# Side-chain replacements in a minibinder against the minor tail protein

The target is the minor tail protein.

Target sequence: MSIQKPAVGRIVHYQSYGTPKGEYLPEPRAAVITAIPELLPEQPNSGPEGYVPSVSLAILNPTGMFFNEYVPYADEPTPGHWNWPPRV

Starting binder sequence: SEKEFERRAKRELIAEAKKELAELKRKAKKNPAYKKNVRLLKKVIKLVKKKNIPADTSQNLYEKLNRVKESKSPRRKQHILKKMVKMVEAQ

Backbone model:
């Protein structure tokens, strides 16, 4: 069922929310998977067939870097989620 | 100017954090699990107000605040809020 599994070190996209006044726009950010935890704060990081784990990310902005943990997966670019980059 | 941009970003962060604080206070009246969320977010707001927050940091805090808002779990909110406190304390 699942075609592709995340791994530490993989480069993925994180979709940013942006800011309400447009100081920063919503857009995909390059990110590196830094961890794939076995447990989330409220439940195991597992699920039925097709489940893609939440991950910890180092997210690269043009002017800096920040880290988010327990970032959930989405098939399509979704704010606050990670997704596989499209083939260039 | 760049300093004006920084001030706007910080002001916007505080405004959005106060909105979430009001919502968390409402939830905490019905569910004690949200009481720690309230305390942590109050601390974030207090720290942001008194520290110099670069625009970059304000953006990153905003990303985390939105993740707090979207989380369905007080334990997940707590985790993110603790990270926000550490991030501002490091400024």
């Amino acid at each position: 069922m699942s075609i592709q599994k995340p791994a530490v070190g993989r480069i993925v996209h994180y979709q940013s929310y942006g800011t309400p006044k447009g100081e920063y726009l919503p857009e995909p950010r390059a990110a590196v998977i830094t961890a794939i935890p076995e447990l989330l704060p409220e439940q195991p990081n597992s699920g039925p067939e097709g489940y893609v784990p939440s991950v910890s990310l180092a997210i690269l902005n043009p002017t800096g870097m920040f880290f988010n943990e327990y970032v959930p997966y989405a098939d399509e670019p979704t704010p606050g989620h990670w997704n596989w980059p499209p083939r260039v | 100017s760049e300093k004006e941009f920084e001030r706007r970003a910080k002001r916007e962060l505080i405004a959005e954090a106060k909105k979430e604080l009001a919502e968390l206070k409402r939830k905490a009246k019905k569910n004690p699990a949200y009481k720690k969320n309230v305390r942590l977010l109050k601390k974030v707001i207090k720290l942001v107000k008194k520290k110099n927050i670069p625009a970059d940091t304000s953006q990153n805090l905003y990303e985390k605040l939105n993740r707090v808002k979207e989380s369905k779990s007080p334990r997940r909110k707590q985790h993110i809020l603790k990270k926000m406190v550490k991030m501002v304390e490091a400024q």

All structures and outcomes here are computed predictions, and none has been checked in the laboratory.

## Q59I/R67V

What happens when binder Gln59 and Arg67, both in helix 3, become isoleucine and valine?

Result: The pair is predicted to diminish binding, so the starting design remains the incumbent, the best design so far. Ile59 still rests against target Tyr24, but Val67 only grazes target Tyr17 and loses arginine's hydrogen bonds to target Asn68 and the backbone of Glu69 and Tyr70. That loss is the likelier cause, though this mutant cannot separate the two replacements.

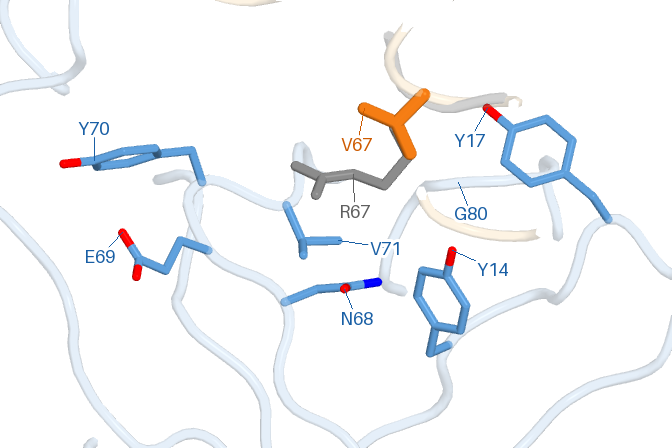
R67V near target Tyr17, Asn68, Glu69 and Tyr70, with the old side chain gray, the new one orange and target residues blue. In every panel, a dashed line is a polar contact in that particular model; a bond that most other predictions lack is treated as absent in the text.

## D56E

Does lengthening binder Asp56 to glutamate in helix 3 matter?

Result: Predicted binding is about the same, and the incumbent stays. Aspartate touches and hydrogen-bonds to target Thr63. Glutamate keeps the charge and bonds to both Thr63 and target Asn61, with no evident benefit.

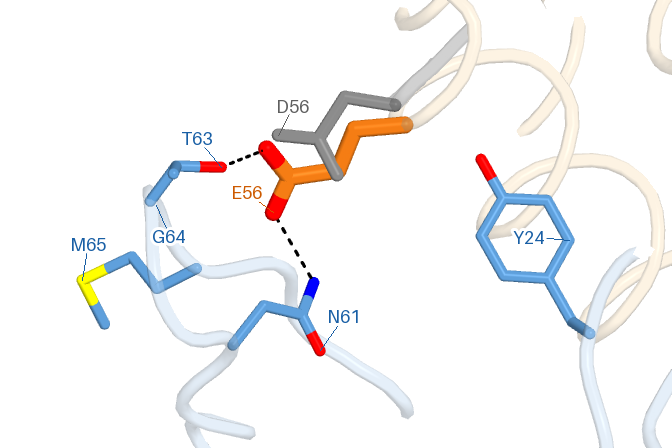
D56E with target Asn61 and Thr63.

## A9R

How does arginine fare in place of binder Ala9, in helix 1?

Result: Modelled binding hardly moves, so alanine stays. Alanine only brushes target Glu23, whereas arginine forms a salt bridge with it and meets target Thr19. Losses elsewhere, including binder Phe5's contact with Glu23, may offset these gains.

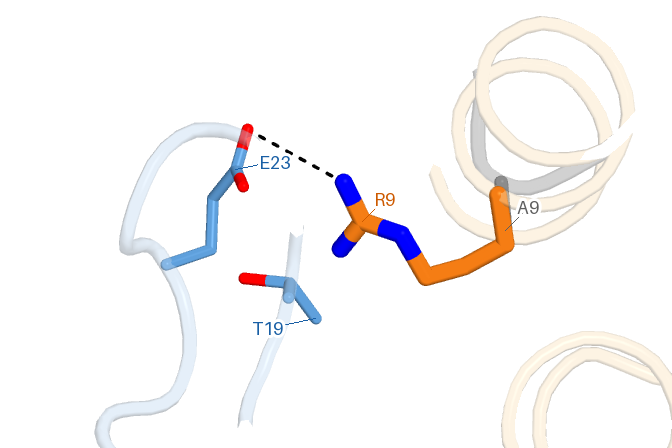
A9R with target Thr19 and Glu23.

## E63W

What if binder Glu63, in helix 3, becomes tryptophan?

Result: This is predicted to diminish binding sharply and is not kept. Glutamate lies against target Ser16 and Tyr17, hydrogen-bonding to target Tyr14 and the backbone of Tyr17 and Gly18. The mutant cannot be placed reliably on the target, plausibly because a bulky ring cannot accept the bonds that a carboxylate does.

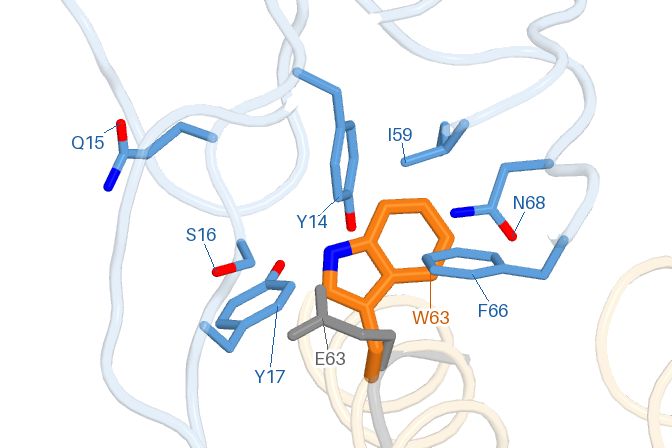
E63W laid onto the incumbent's pose, with target Tyr14, Ser16 and Tyr17.

## R67I

What does isoleucine do at binder position 67?

Result: It is predicted to diminish binding, and Arg67 stays. Isoleucine only skims target Tyr14, Tyr17 and Asn68, making none of arginine's hydrogen bonds. Together with the valine mutant, this suggests that the site needs a long side chain with a hydrogen-bond donor at its tip.

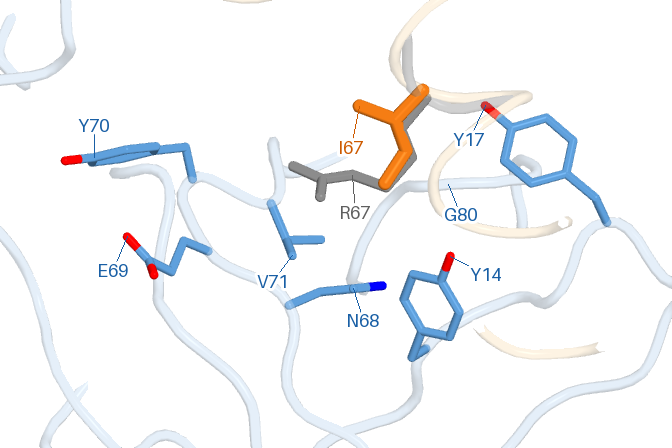
R67I with target Tyr17, Asn68, Glu69 and Tyr70.

## A9L

How does leucine compare with alanine at binder position 9?

Result: Leucine is predicted to boost binding greatly, making this mutant the incumbent. Where alanine scarcely reaches the target, Leu9 settles against target Tyr24. Binder Tyr62 and Glu63 also gain contacts with Tyr24, while binder Phe5 loses its own. Since the longer arginine brings no gain, hydrophobic packing seems a better explanation than size alone.

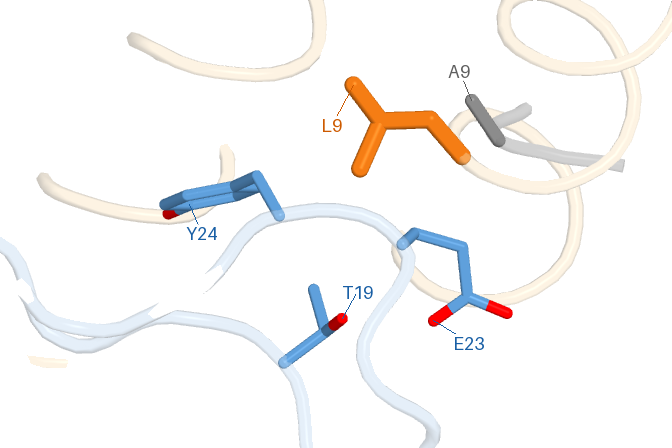
A9L with target Thr19, Glu23 and Tyr24.

## P74V

What follows from exchanging binder Pro74, at the start of helix 4, for valine?

Result: Binding is predicted to hold steady, and the incumbent is unchanged. Neither residue keeps a lasting contact with the target. Binder Arg8 picks up a contact with target Glu23, to no clear effect.

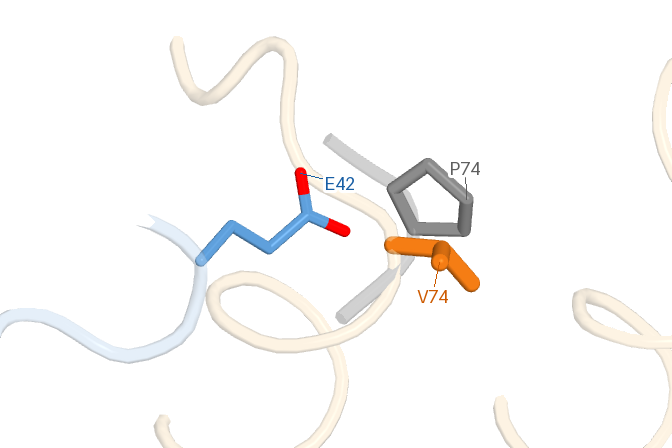
P74V with target Glu42.

## E63L

What happens with leucine in place of binder Glu63?

Result: The replacement is predicted to diminish binding severely, so glutamate stays. In the incumbent, Glu63 hydrogen-bonds to target Tyr14, Tyr24 and the backbone of Tyr17, whereas the mutant has no dependable bound arrangement. Leucine is close to glutamate in size, which points to lost polar bonds as the problem it shares with tryptophan.

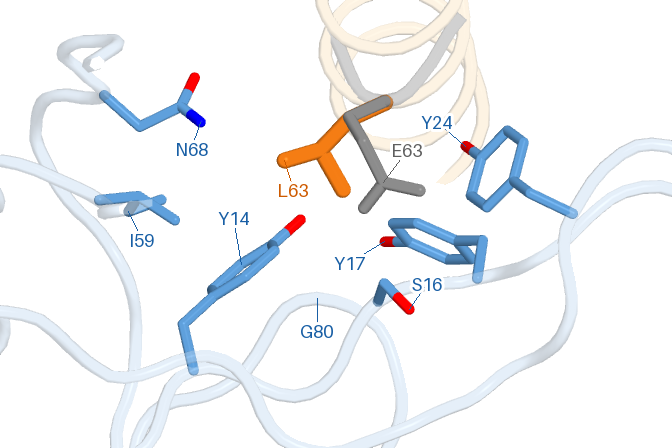
E63L laid onto the incumbent's pose, with target Tyr14, Tyr17 and Tyr24.

## R76L

How does the design respond when binder Arg76, in helix 4, becomes leucine?

Result: The change is predicted to boost binding, and the incumbent becomes A9L/R76L. Arginine's salt bridge with target Glu42 gives way to leucine nestling against target Pro41 and Tyr70. Covering those rings may be worth more than a charge pair that must compete with water.

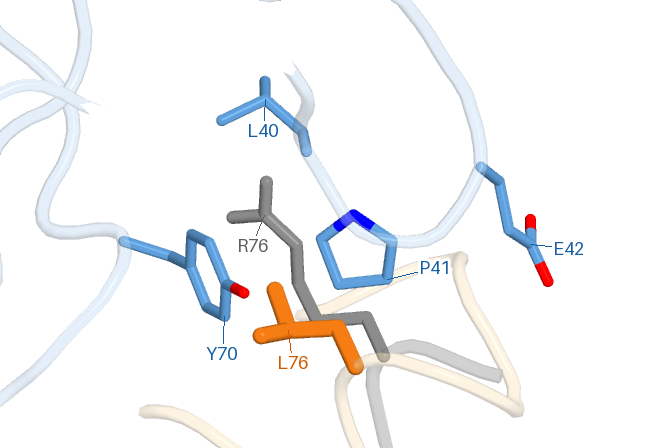
R76L with target Pro41, Glu42 and Tyr70.

## F5L/Y62F

What if binder Phe5 in helix 1 becomes leucine while Tyr62 in helix 3 becomes phenylalanine?

Result: Together they are predicted to boost binding, and both join the incumbent. Leu5 keeps the contact with target Glu23. Position 62, now without its hydroxyl, still meets target Thr19 but trades Tyr24 for Pro20, while binder Leu9 shifts from target Tyr24 to Thr19 and Glu23. A better nonpolar fit around this loop is plausible, but neither replacement can be credited alone.

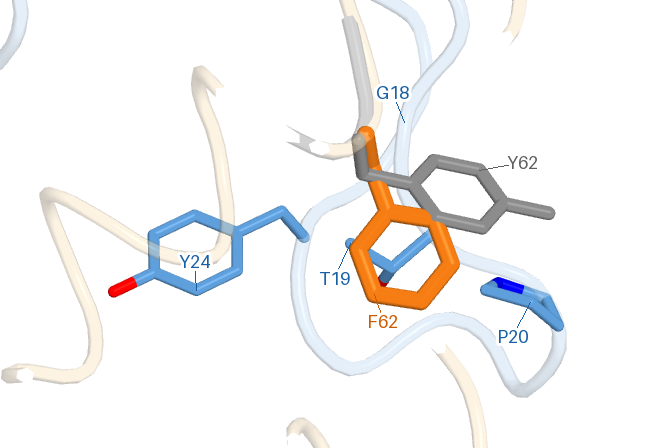
Y62F with target Thr19, Pro20 and Tyr24.

## S73Y

What does tyrosine do in place of Ser73, in a binder loop?

Result: It leaves predicted binding much as it was and is not adopted. Serine hydrogen-bonds to target Glu42, while tyrosine leans against the same residue, apparently an even trade.

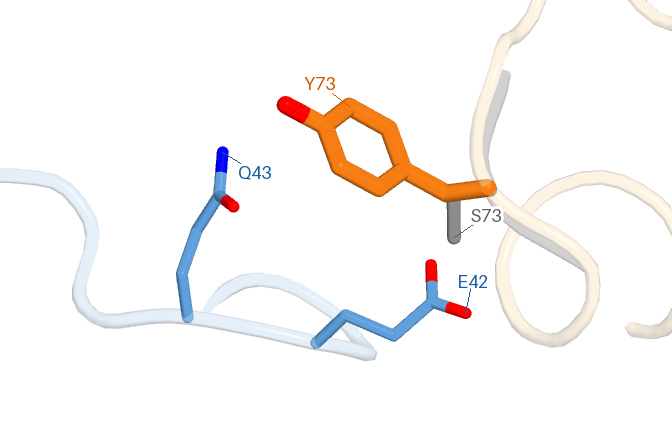
S73Y with target Glu42 and Gln43.

## R75G

What happens when binder Arg75, in helix 4, becomes glycine?

Result: No real change in binding is predicted, and the incumbent stands. Arginine's packing against target Pro41 and Glu42 disappears, but the hydrogen bond from the binder backbone to Glu42 survives. That bond needs no side chain, which may explain the tolerance.

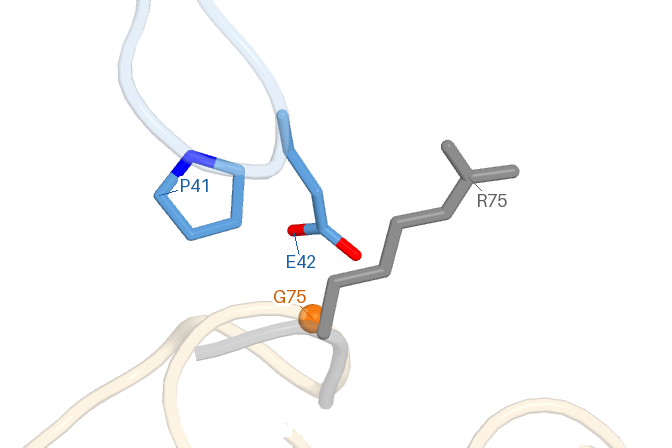
R75G with target Pro41 and Glu42.

## P74A

How does alanine fare at binder position 74?

Result: Computed binding stays level, so proline remains. Both residues make only glancing contact with target Glu42. As with valine, the side chain here seems to contribute little.

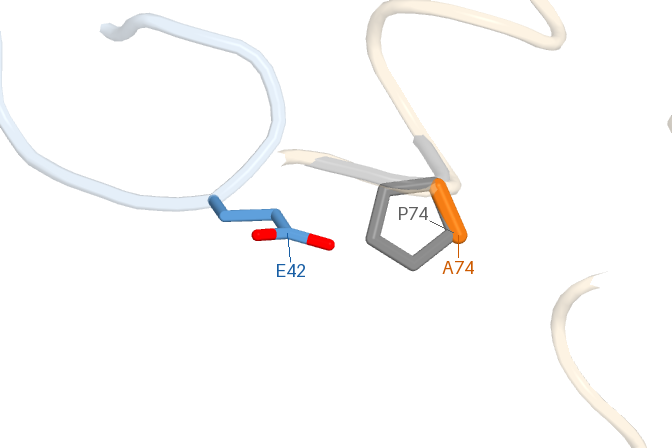
P74A with target Glu42.

## K27E

Does reversing the charge of binder Lys27, in helix 1, matter?

Result: The predicted effect on binding is negligible, and lysine stays. Neither lysine nor glutamate engages the target from this position, which lies away from the interface.

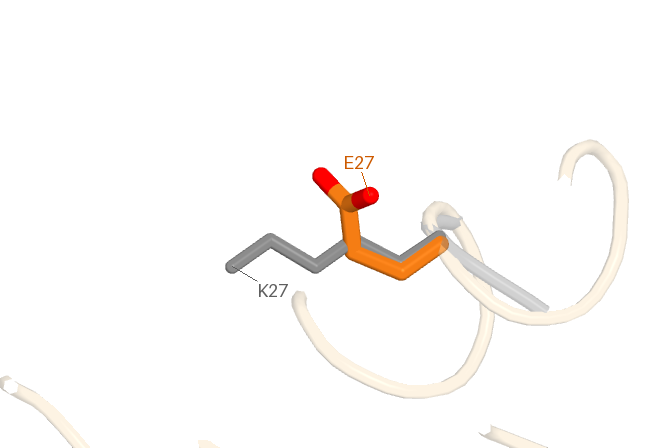
K27E, with no target residue close enough to be drawn.

## N66L

What if binder Asn66, in helix 3, becomes leucine?

Result: Leucine is predicted to diminish binding and is set aside. Both side chains lie against target Tyr17, and binder Leu9 even regains target Tyr24, so the contacts do not explain the drop.

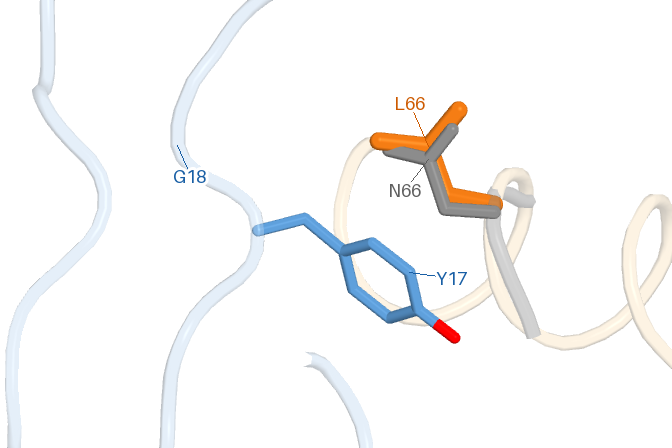
N66L with target Tyr17 and Gly18.

## E63F/N66Y

How do phenylalanine and tyrosine fare in place of binder Glu63 and Asn66?

Result: The combination is predicted to diminish binding greatly, and the incumbent holds. Phe63 still touches target Tyr14, Ser16 and Tyr17, and Tyr66 still meets Tyr17, but glutamate's hydrogen bonds are gone. That fits the other Glu63 mutants, although position 66 may share the blame.

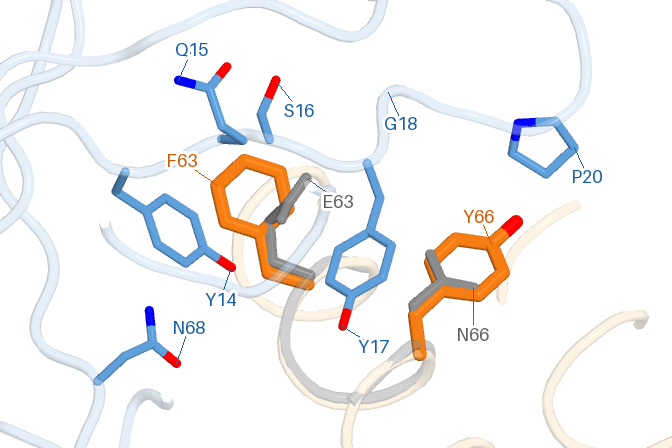
E63F/N66Y with target Tyr14, Ser16, Tyr17 and Gly18.

## F5L/A9L/Y62F/R76L

The best design of the series carries these four replacements, which together are predicted to boost binding greatly over the start.

Final binder sequence: SEKELERRLKRELIAEAKKELAELKRKAKKNPAYKKNVRLLKKVIKLVKKKNIPADTSQNLFEKLNRVKESKSPRLKQHILKKMVKMVEAQ

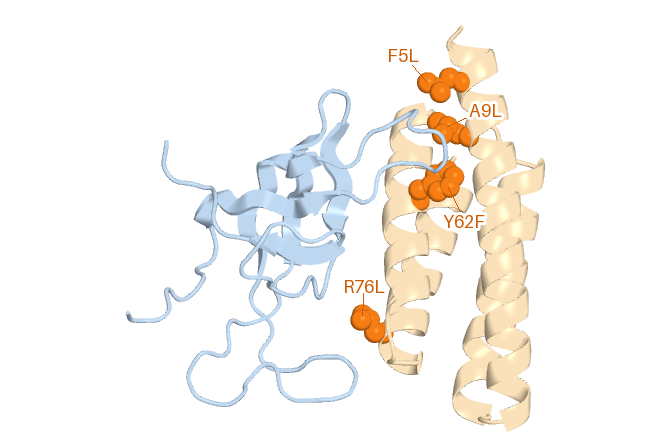
The whole final complex, with the target pale blue, the binder pale orange and the side chains of F5L/A9L/Y62F/R76L as orange spheres.

## What this target wants from a binder

The predictions favor a polar center on binder helix 3. Position 63 calls for glutamate, which hydrogen-bonds to target Tyr14 and the backbone of Tyr17 and Gly18. Position 67 does best with arginine, which reaches the target backbone at Glu69 and Tyr70. Between them, Asn66 is preferred to leucine against target Tyr17.

On either side of that center, the predictions favor nonpolar packing. Binder Leu9, along with the jointly tested Leu5 and Phe62, meets the target loop spanning Thr19 to Tyr24, while binder Leu76 covers target Pro41 and Tyr70. At both 9 and 76, leucine outperforms an arginine that forms a salt bridge.

The replacements tried at binder positions 27, 56, 73, 74 and 75 make little predicted difference, so these sites appear to offer some freedom. The thing to avoid is a hydrophobic or aromatic replacement at 63, 66 or 67. Every mutant carrying one is predicted to diminish binding, most severely when Glu63 is lost.